The target was a DUF262 domain-containing protein.

Target sequence: MTVSVAICSVADLLTGKQIKIGTCDTINSNFSIPEYQRPYIWQDRQIARLLKDIAEHQAHSSTMAYYLGSVILHADGESLNIIDGQQRLTTLALMAHLNGQFTDFSMHYSSPISQRQIVHNLAWLKQHSGEWLELIDFNLLQFSLVITRSEDQAYQFLKLKILEVYV

Starting minibinder sequence: GEEEEEEELLRFLIRLIEILRKIREYIEKKGNEEALKRFQRLLERAIDTSTNMKELARAVLEAIIEILRFLEENDDIFESDFYDDDDD

In silico complex, binder last:
């Protein structure tokens, strides 16, 4: 009846392999993107803001993990479809790609909008590598991974999120 | 099918909740105690009157419309873009 929630490092999420959730659960980190609804659209300003936020955190707490928010998945049979967190996860995957890390991880984008944005953002990240290569430690960046497996689980999760706004 | 509809609704509600957070931040920044109490009552009503995601989405959307209307009528400088193009 309850939603699956775990804290995961970006390094774990980008393995492209099985990852451990909680004490006993495992999932495949090779997530699906419902491609017709979900272009990759982050631009320079979102990436720059992400890097600025990470840098500000590290200036205060250089060895502590930085929380990036949630990655929300919905189970569709054996597939895990990304519902939320796609833009940040994709951006981090592009950085990992440029740094030769996590070569088993893939997210497939076939939309021309996403493909053009990926090419642009790779060029931007190469050009600004001095800003992020020393900053980004995929083991110290974390998401809250949320998995909903039924309509009722999704509904209960959403009520909880609204209550968080209420407080 | 049905699971595609569930995923679309889930995504839609996540976007609505992001809007709720931005509204809450705006109200707190202004220190508008009356708006905060009204916002909280609208959120309670949305939770209490729904039994599934469809009903919740409708109720939350109605709450957003009501609070934005209230803010517009009661805030001389209400100018905020709650529909940011950031995607999570």
């Amino acid at each position: 009846m309850t939603v699956s929630v775990a804290i995961c490092s970006v390094a774990d999420l980008l393995t492209g392999k099985q990852i451990k959730i909680g004490t006993c659960d495992t999932i495949n980190s090779n997530f699906s993107i419902p491609e017709y609804q979900r272009p990759y659209i982050w631009q320079d300003r979102q990436i720059a803001r992400l890097l600025k936020d990470i840098a500000e955190h590290q200036a205060h707490s250089s060895t502590m993990a930085y929380y990036l928010g949630s990655v929300i998945l919905h189970a569709d049979g054996e597939s895990l479809n990304i519902i939320d967190g796609q833009q940040r996860l994709t951006t981090l995957a592009l950085m990992a790609h440029l740094n030769g890390q996590f070569t088993d991880f893939s997210m497939h984008y076939s939309s021309p909008i996403s493909q053009r944005q990926i090419v642009h953002n790779l060029a931007w990240l190469k050009q600004h590598s001095g800003e992020w290569l020393e900053l980004i430690d995929f083991n110290l960046l974390q998401f809250s991974l949320v998995i909903t497996r039924s309509e009722d689980q999704a509904y209960q999760f959403l009520k909880l999120k609204i209550l968080e706004v209420y407080v | 099918g049905e699971e595609e509809e569930e995923e679309e609704l889930l995504r839609f509600l996540i976007r609505l909740i992001e809007i709720l957070r931005k509204i809450r931040e705006y109200i707190e920044k202004k220190g508008n105690e009356e708006a905060l109490k009204r916002f909280q009552r609208l959120l309670e009503r949305a939770i209490d009157t729904s039994t599934n995601m469809k009903e919740l989405a409708r109720a939350v959307l109605e709450a957003i419309i009501e609070i934005l209307r209230f803010l517009e009528e009661n805030d001389d400088i209400f100018e905020s873009d709650f529909y940011d193009d950031d995607d999570d």

All structures and effects described here are computed predictions, unverified by experiment.

With the mutations E7F, Q40A and D86E, the complex was predicted to form less readily, so the starting design remained the parent. In binder helix 1, Phe7 reached the target's Pro34, Tyr36 and Gln37 but gave up the hydrogen bond from Glu7 to target Asn81. In helix 2, Ala40 lost a hydrogen bond to the backbone of target Tyr166. These losses may have outweighed the new packing.

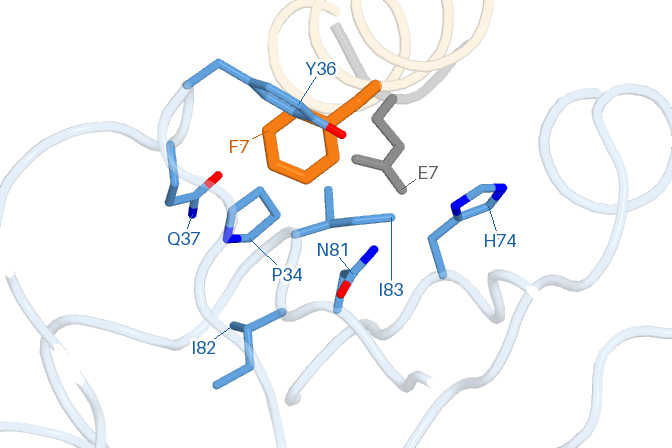
E7F near target Pro34, Tyr36, Gln37 and Asn81, with the old side chain gray, the new one orange and target residues blue. Dashes in these pictures mark polar contacts in a single prediction; the description keeps to bonds found in a majority of the models.

Judged against the parent, the E4P, N52F, D87E variant had a far looser predicted hold on the target. All three original residues had only grazed the target, and the variant could not be placed reliably, so contacts did not explain the drop. Proline may have disturbed the start of helix 1.

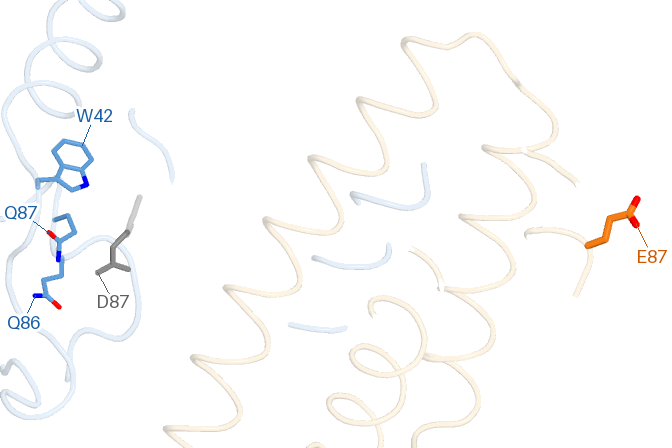
D87E, overlaid on the parent's pose, with target Trp42, Gln86 and Gln87.

The bottom line on E8P, E44K and D88N was much poorer predicted binding. Binder Glu44 had rested against target Tyr166, and Asp88 in the binder's tail against target Arg88; their replacements hardly reached those partners. Pro8 made no lasting contact and, lacking a backbone amide hydrogen, may have weakened helix 1.

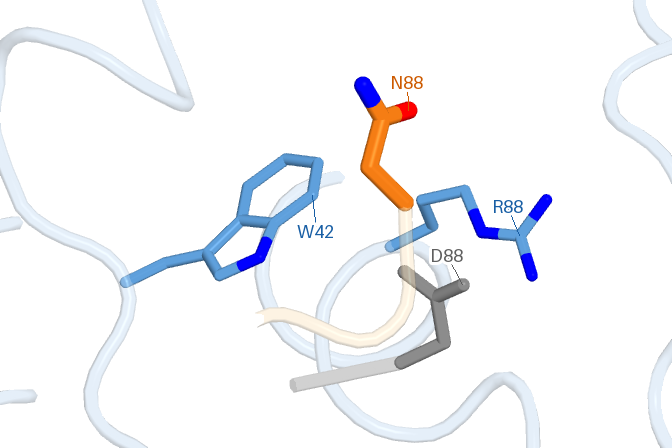
D88N with target Trp42 and Arg88, the parent overlaid on the variant's pose.

With E7H, F39I and M53L, predicted affinity decreased sharply. In the parent, Met53 of helix 3 lay against the target's Glu151, Ala154, Tyr155 and Leu158, while binder Phe39 met target Val165. Branched replacements may have fitted these surfaces less well, but no dependable complex emerged to show this or the role of His7.

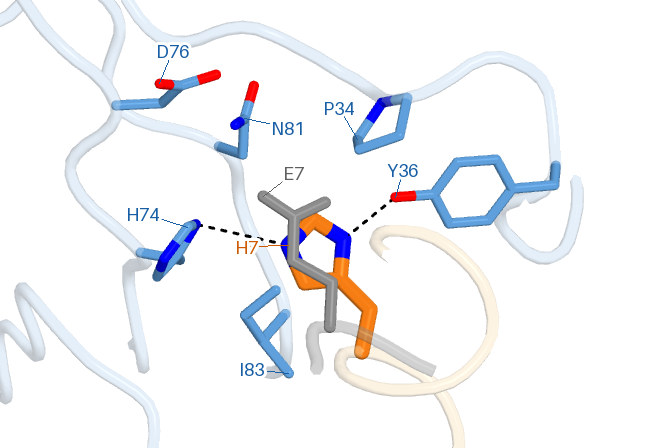
E7H with target His74, Asp76, Asn81 and Ile83.

Carrying R11E, Q40M and I47M, the binder was expected to underperform the parent badly, and its placement was uncertain. Binder Arg11 had hydrogen-bonded to target Gln37, and binder Gln40 to the backbone of target Tyr166. Neither glutamate nor methionine normally donates a side-chain hydrogen bond, a possible cost alongside any from replacing Ile47 in helix 2.

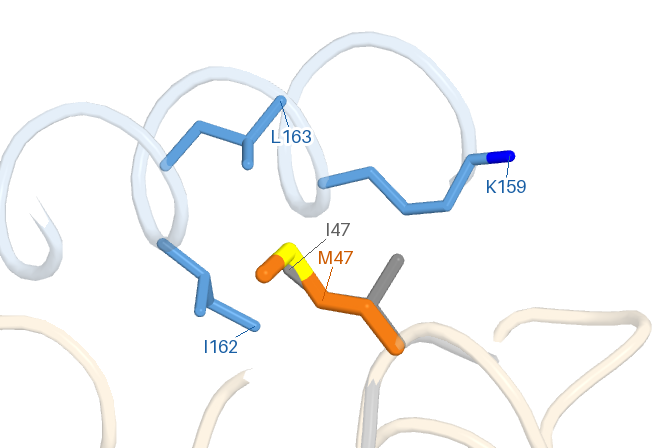
I47M, overlaid on the parent's pose, with target Lys159, Ile162 and Leu163.

Upon introducing L10A, L13W and E44A, the modelled complex formed far less readily and had no well-defined arrangement. The binder's Leu10 and Leu13 had shared target Leu158, with Leu10 also reaching target Ile83 and Ala154. Alanine may have left a hollow there while tryptophan crowded the next helical turn.

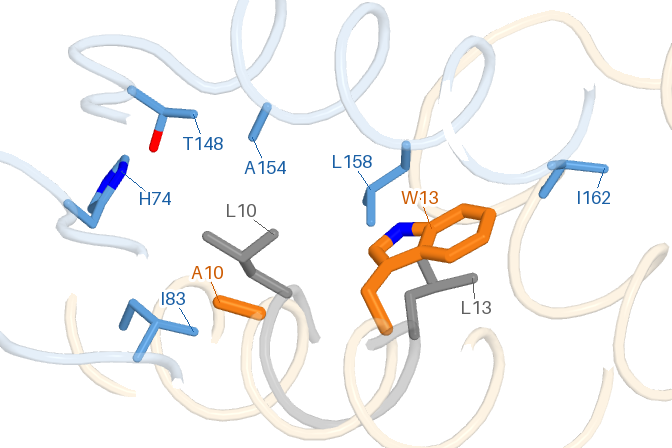
L10A and L13W, overlaid on the parent's pose, with target Ile83, Ala154 and Leu158.

Compared with the parent, the I17M, R24Y, S50K variant was predicted to grip much more loosely. Binder Ile17 had touched target Lys161 and Ile162, while the binder's Arg24 and loop residue Ser50 had hydrogen-bonded to the target's Val165 backbone and Tyr155, respectively. Disrupting those bonds was a plausible cause, though the new contacts could not be established.

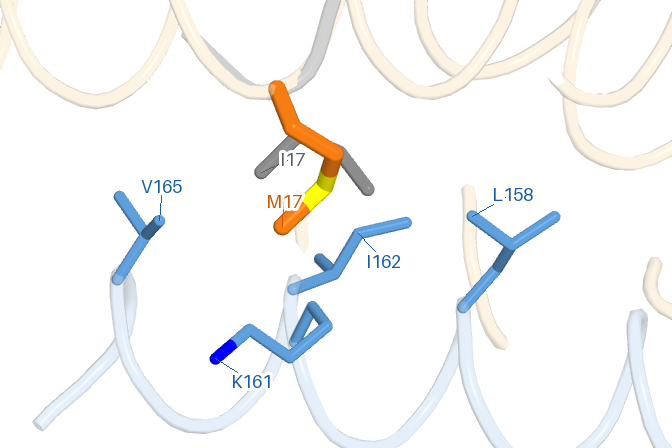
I17M, overlaid on the parent's pose, with target Lys161 and Ile162.

For E4F, L56Y and V60L, the net result was far poorer computed binding, without a trustworthy structure. In binder helix 3, Leu56 had sat against target Tyr155 and Ile162, and Val60 had brushed the latter. Enlarging both may have overfilled the space beside the target helix.

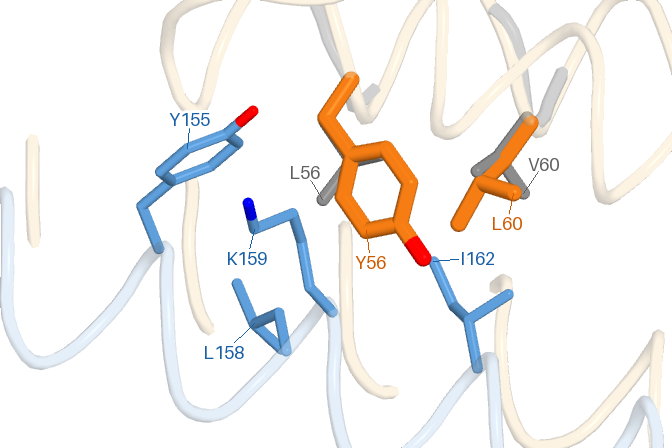
L56Y and V60L, overlaid on the parent's pose, with target Tyr155 and Ile162.

After E7Y, I17T and D86E, expected affinity fell steeply. Threonine put a polar hydroxyl where binder Ile17 had offered hydrocarbon to target Lys161 and Ile162, and tyrosine added bulk where binder Glu7 had met target His74 and Asn81. Either could have hurt; the modelled complex was too uncertain to tell.

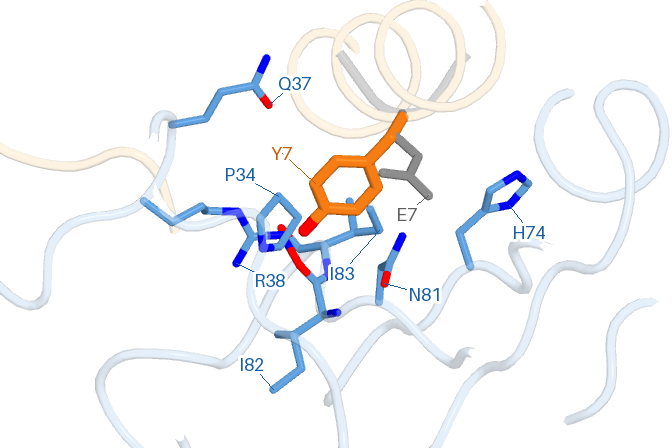
E7Y, overlaid on the parent's pose, with target His74, Asn81 and Ile83.

With L20I, I47M and D87N included, the binder was predicted to bind less well than the parent. Met47 kept the same target partners as Ile47, namely Lys159, Ile162 and Leu163. Binder Ile20, however, lost touch with target Val165, and the binder's Arg24 and Phe39 lost their interactions with it too. A poorer fit around that valine may have been responsible, although binder Ile17 now reached it.

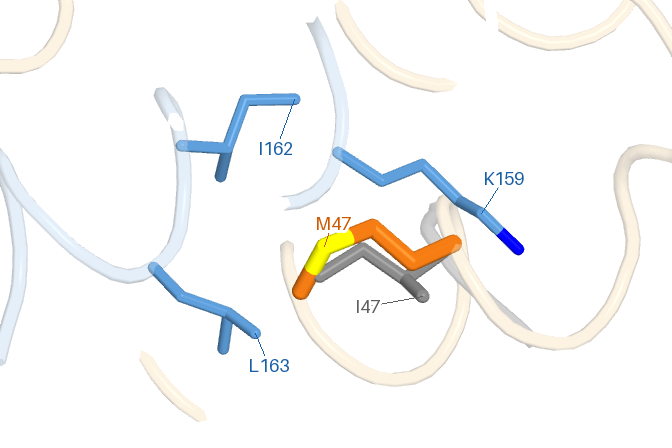
I47M with target Lys159, Ile162 and Leu163.

Upon making L13Y, I47Y and D87L, the complex was computed to form much less readily. Binder Leu13 had covered target Leu158, and binder Ile47 a largely nonpolar patch around target Ile162 and Leu163. Tyrosine's broad ring and hydroxyl may have suited neither site, but there was no reliable geometry to check.

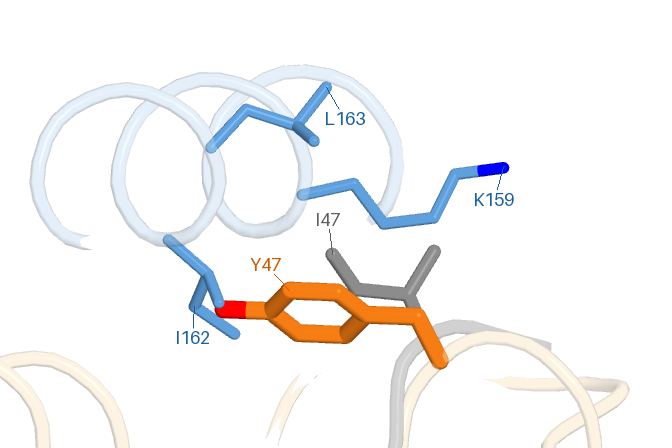
I47Y, overlaid on the parent's pose, with target Lys159, Ile162 and Leu163.

Set against the parent, the E7L, T51S, D88N variant had a far weaker modelled hold. Binder Leu7 lay against target Tyr36, His74, Asn81 and Ile83 but lacked the hydrogen bond to Asn81. Binder Ser51 preserved the backbone bond to target Tyr155, while binder Asn88 no longer leaned on target Arg88. These modest changes did not account for so large a drop.

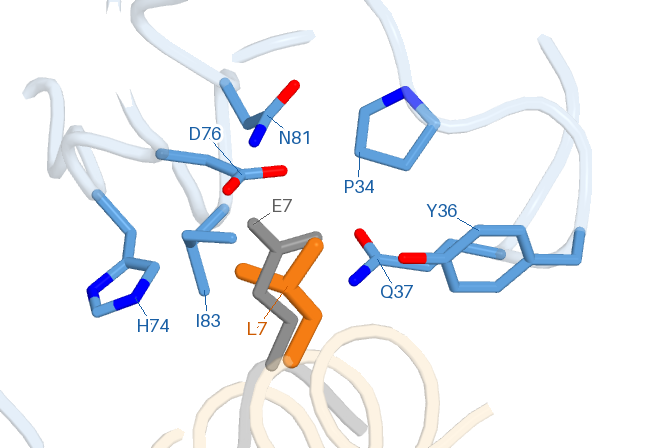
E7L with target Tyr36, His74, Asn81 and Ile83.

The upshot of R21Y, Q40N and M53N was much poorer predicted binding, with no settled placement. Tyr21 removed a positive charge near target Lys161, which might have helped. However, Asn53 was short and polar for a site lined by target Ala154, Tyr155 and Leu158, and Asn40 may have fallen short of the target's Tyr166 backbone.

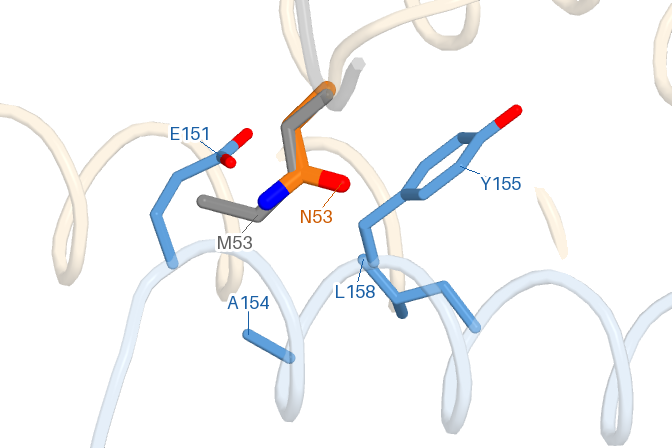
M53N, overlaid on the parent's pose, with target Glu151, Ala154, Tyr155 and Leu158.

With E7F, L10F and E18R, predicted affinity increased, and this variant replaced the starting design as parent. Binder Phe10 kept leucine's contacts with target Ile83, Ala154 and Leu158 and extended to Ile72, His74, Thr148 and Phe157, suggesting that the ring filled a mostly hydrophobic pocket more completely. Binder Glu18 had faced a like charge in target Asp84; Arg18 formed a salt bridge with it instead, despite lying near target Arg88.

Phe7 also removed a negative charge beside target Asp76 while staying against His74, Asn81 and Ile83. No mutation could be credited alone, and E7F had already appeared in a variant that fared worse.

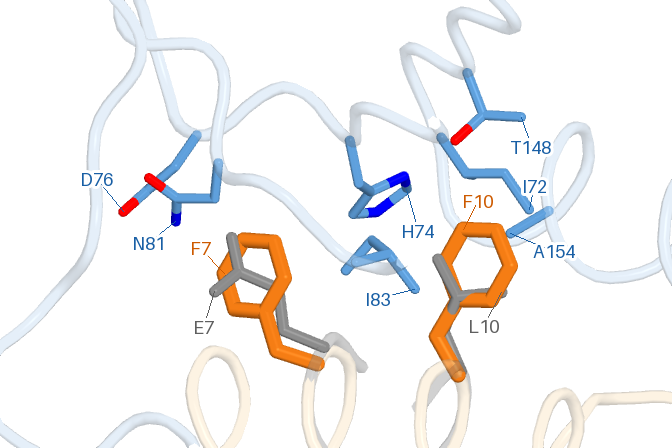
L10F and E7F with target Ile72, His74, Asp76, Asn81, Ile83, Thr148 and Ala154.

With E6F, V17 in place of isoleucine (I17V) and L20A added, the binder was expected to outbind its parent, and all three mutations were carried forward. Binder Glu6 had hydrogen-bonded to target His74 but sat near the negative target Glu151. Phe6 packed against both and against target Ala154, plausibly exchanging repulsion for useful surface contact.

Further along helix 1, the smaller Val17 still met target Lys161 and Ile162, while Ala20 kept target Val165 but lost Ile162. Binder Phe7 shifted toward target Pro34, Tyr36 and Gln37. Whether the smaller side chains helped or were merely tolerated was unresolved.

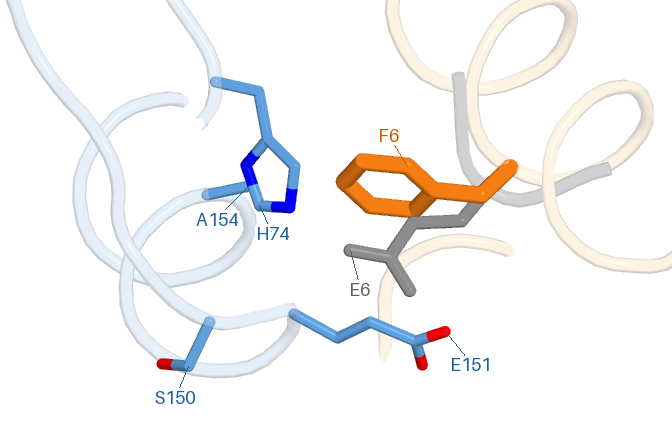
E6F with target His74, Glu151 and Ala154.

Upon adding V17L, Q40W and L43S, the predicted complex formed less readily than with the new parent. Leu17 and Trp40 found no additional target partners despite their size. In helix 2, Leu43 had spanned target Ile162, Val165 and Tyr166, whereas Ser43 reached only Tyr166, and binder Ala20 also lost Val165. Thinner hydrophobic cover there was a likely cost.

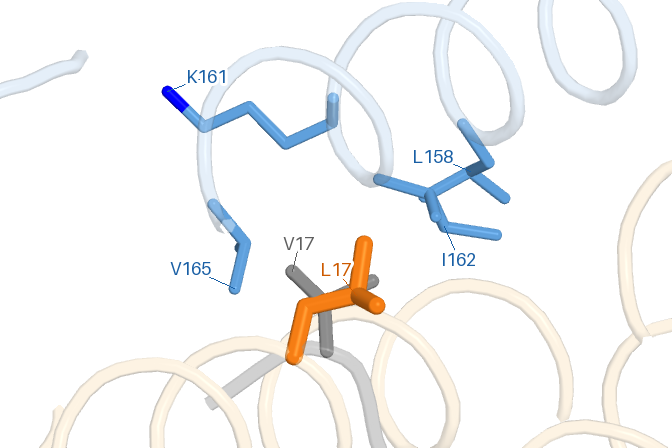
V17L with target Leu158, Lys161, Ile162 and Val165.

Relative to the parent, the E3D, F10K, A20S variant had a far looser computed hold and could not be positioned with confidence. Asp3 retained the negative charge that had lain near target Asp76, and Ser20 added polarity where alanine had met target Val165. Lys10 was a stronger suspect, since burying a charge in a hydrophobic pocket is costly.

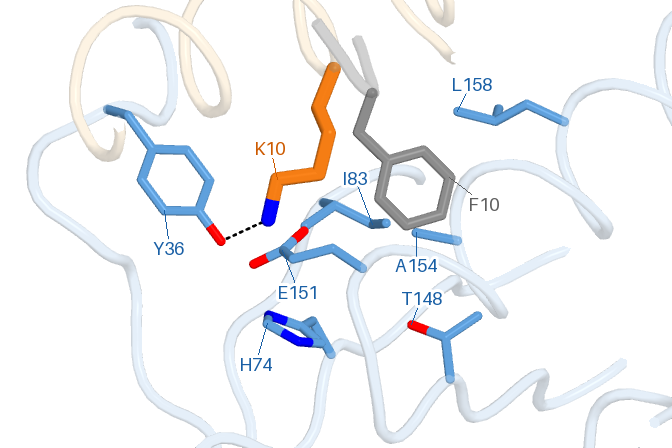
F10K with target Ile83, Thr148, Ala154 and Leu158.

The bottom line on F10V, L13P and E44Y was far poorer modelled binding, so the parent was kept. Of the target pocket around binder Phe10, Val10 reached only Ile83, and binder Phe6 lost target Glu151 and Ala154. Pro13 still touched target Leu158 but may have distorted helix 1, while Tyr44 met target Leu163 instead of Tyr166. An underfilled pocket and a strained helix could both have contributed.

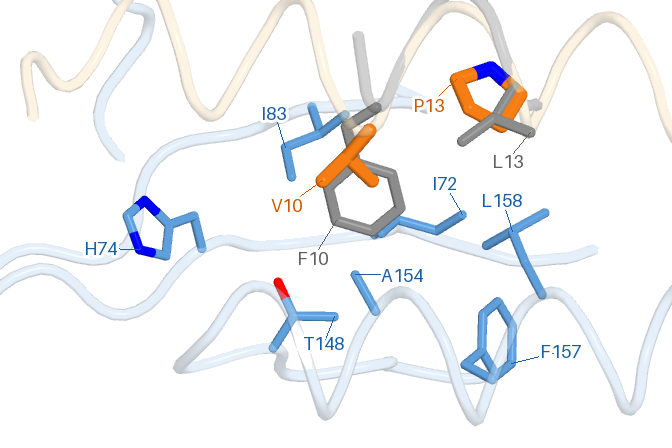
F10V and L13P with target Ile72, Ile83, Ala154, Phe157 and Leu158.

The best design overall carried E6F, E7F, L10F, I17V, E18R and L20A, and was predicted to bind far better than the starting design.

Final sequence: GEEEEFFELFRFLIRLVRIARKIREYIEKKGNEEALKRFQRLLERAIDTSTNMKELARAVLEAIIEILRFLEENDDIFESDFYDDDDD

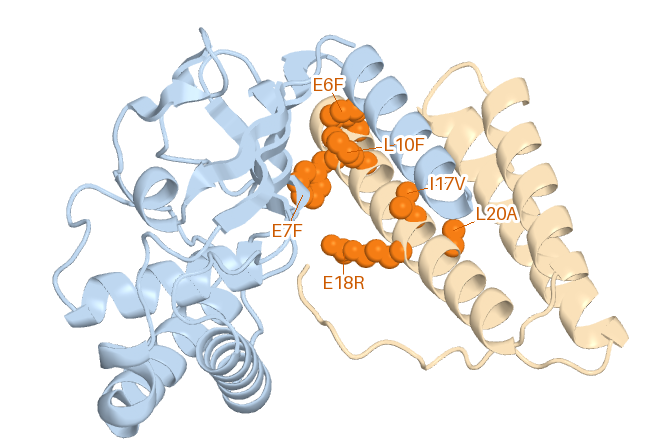
The final complex, with the target pale blue, the binder pale orange and side chains that differ from the start as orange spheres.

The predictions favored an aromatic face on binder helix 1: Phe10 in the target pocket of Ile72, Ile83, Ala154, Phe157 and Leu158, Phe6 against target His74 and Glu151, and Phe7 against target Pro34 and Tyr36. They also favored positive charge opposite target Asp84, which formed salt bridges with binder Arg11 and Arg18. The mutations arrived in groups, so their individual worth remained an inference.

Along the target helix from Tyr155 to Tyr166, the favored binder kept nonpolar side chains at Leu13, Leu43, Ile47, Met53 and Leu56, with small ones sufficing at positions 17 and 20. It also kept hydrogen bonds from Arg24 to the target's Val165 backbone and from Ser50 and Thr51 to target Tyr155. The changes to avoid, each seen only alongside other mutations, were proline in helix 1, a small or charged residue at position 10, bulky aromatics at 13, 47 or 56, and polar replacements at 17, 43 or 53.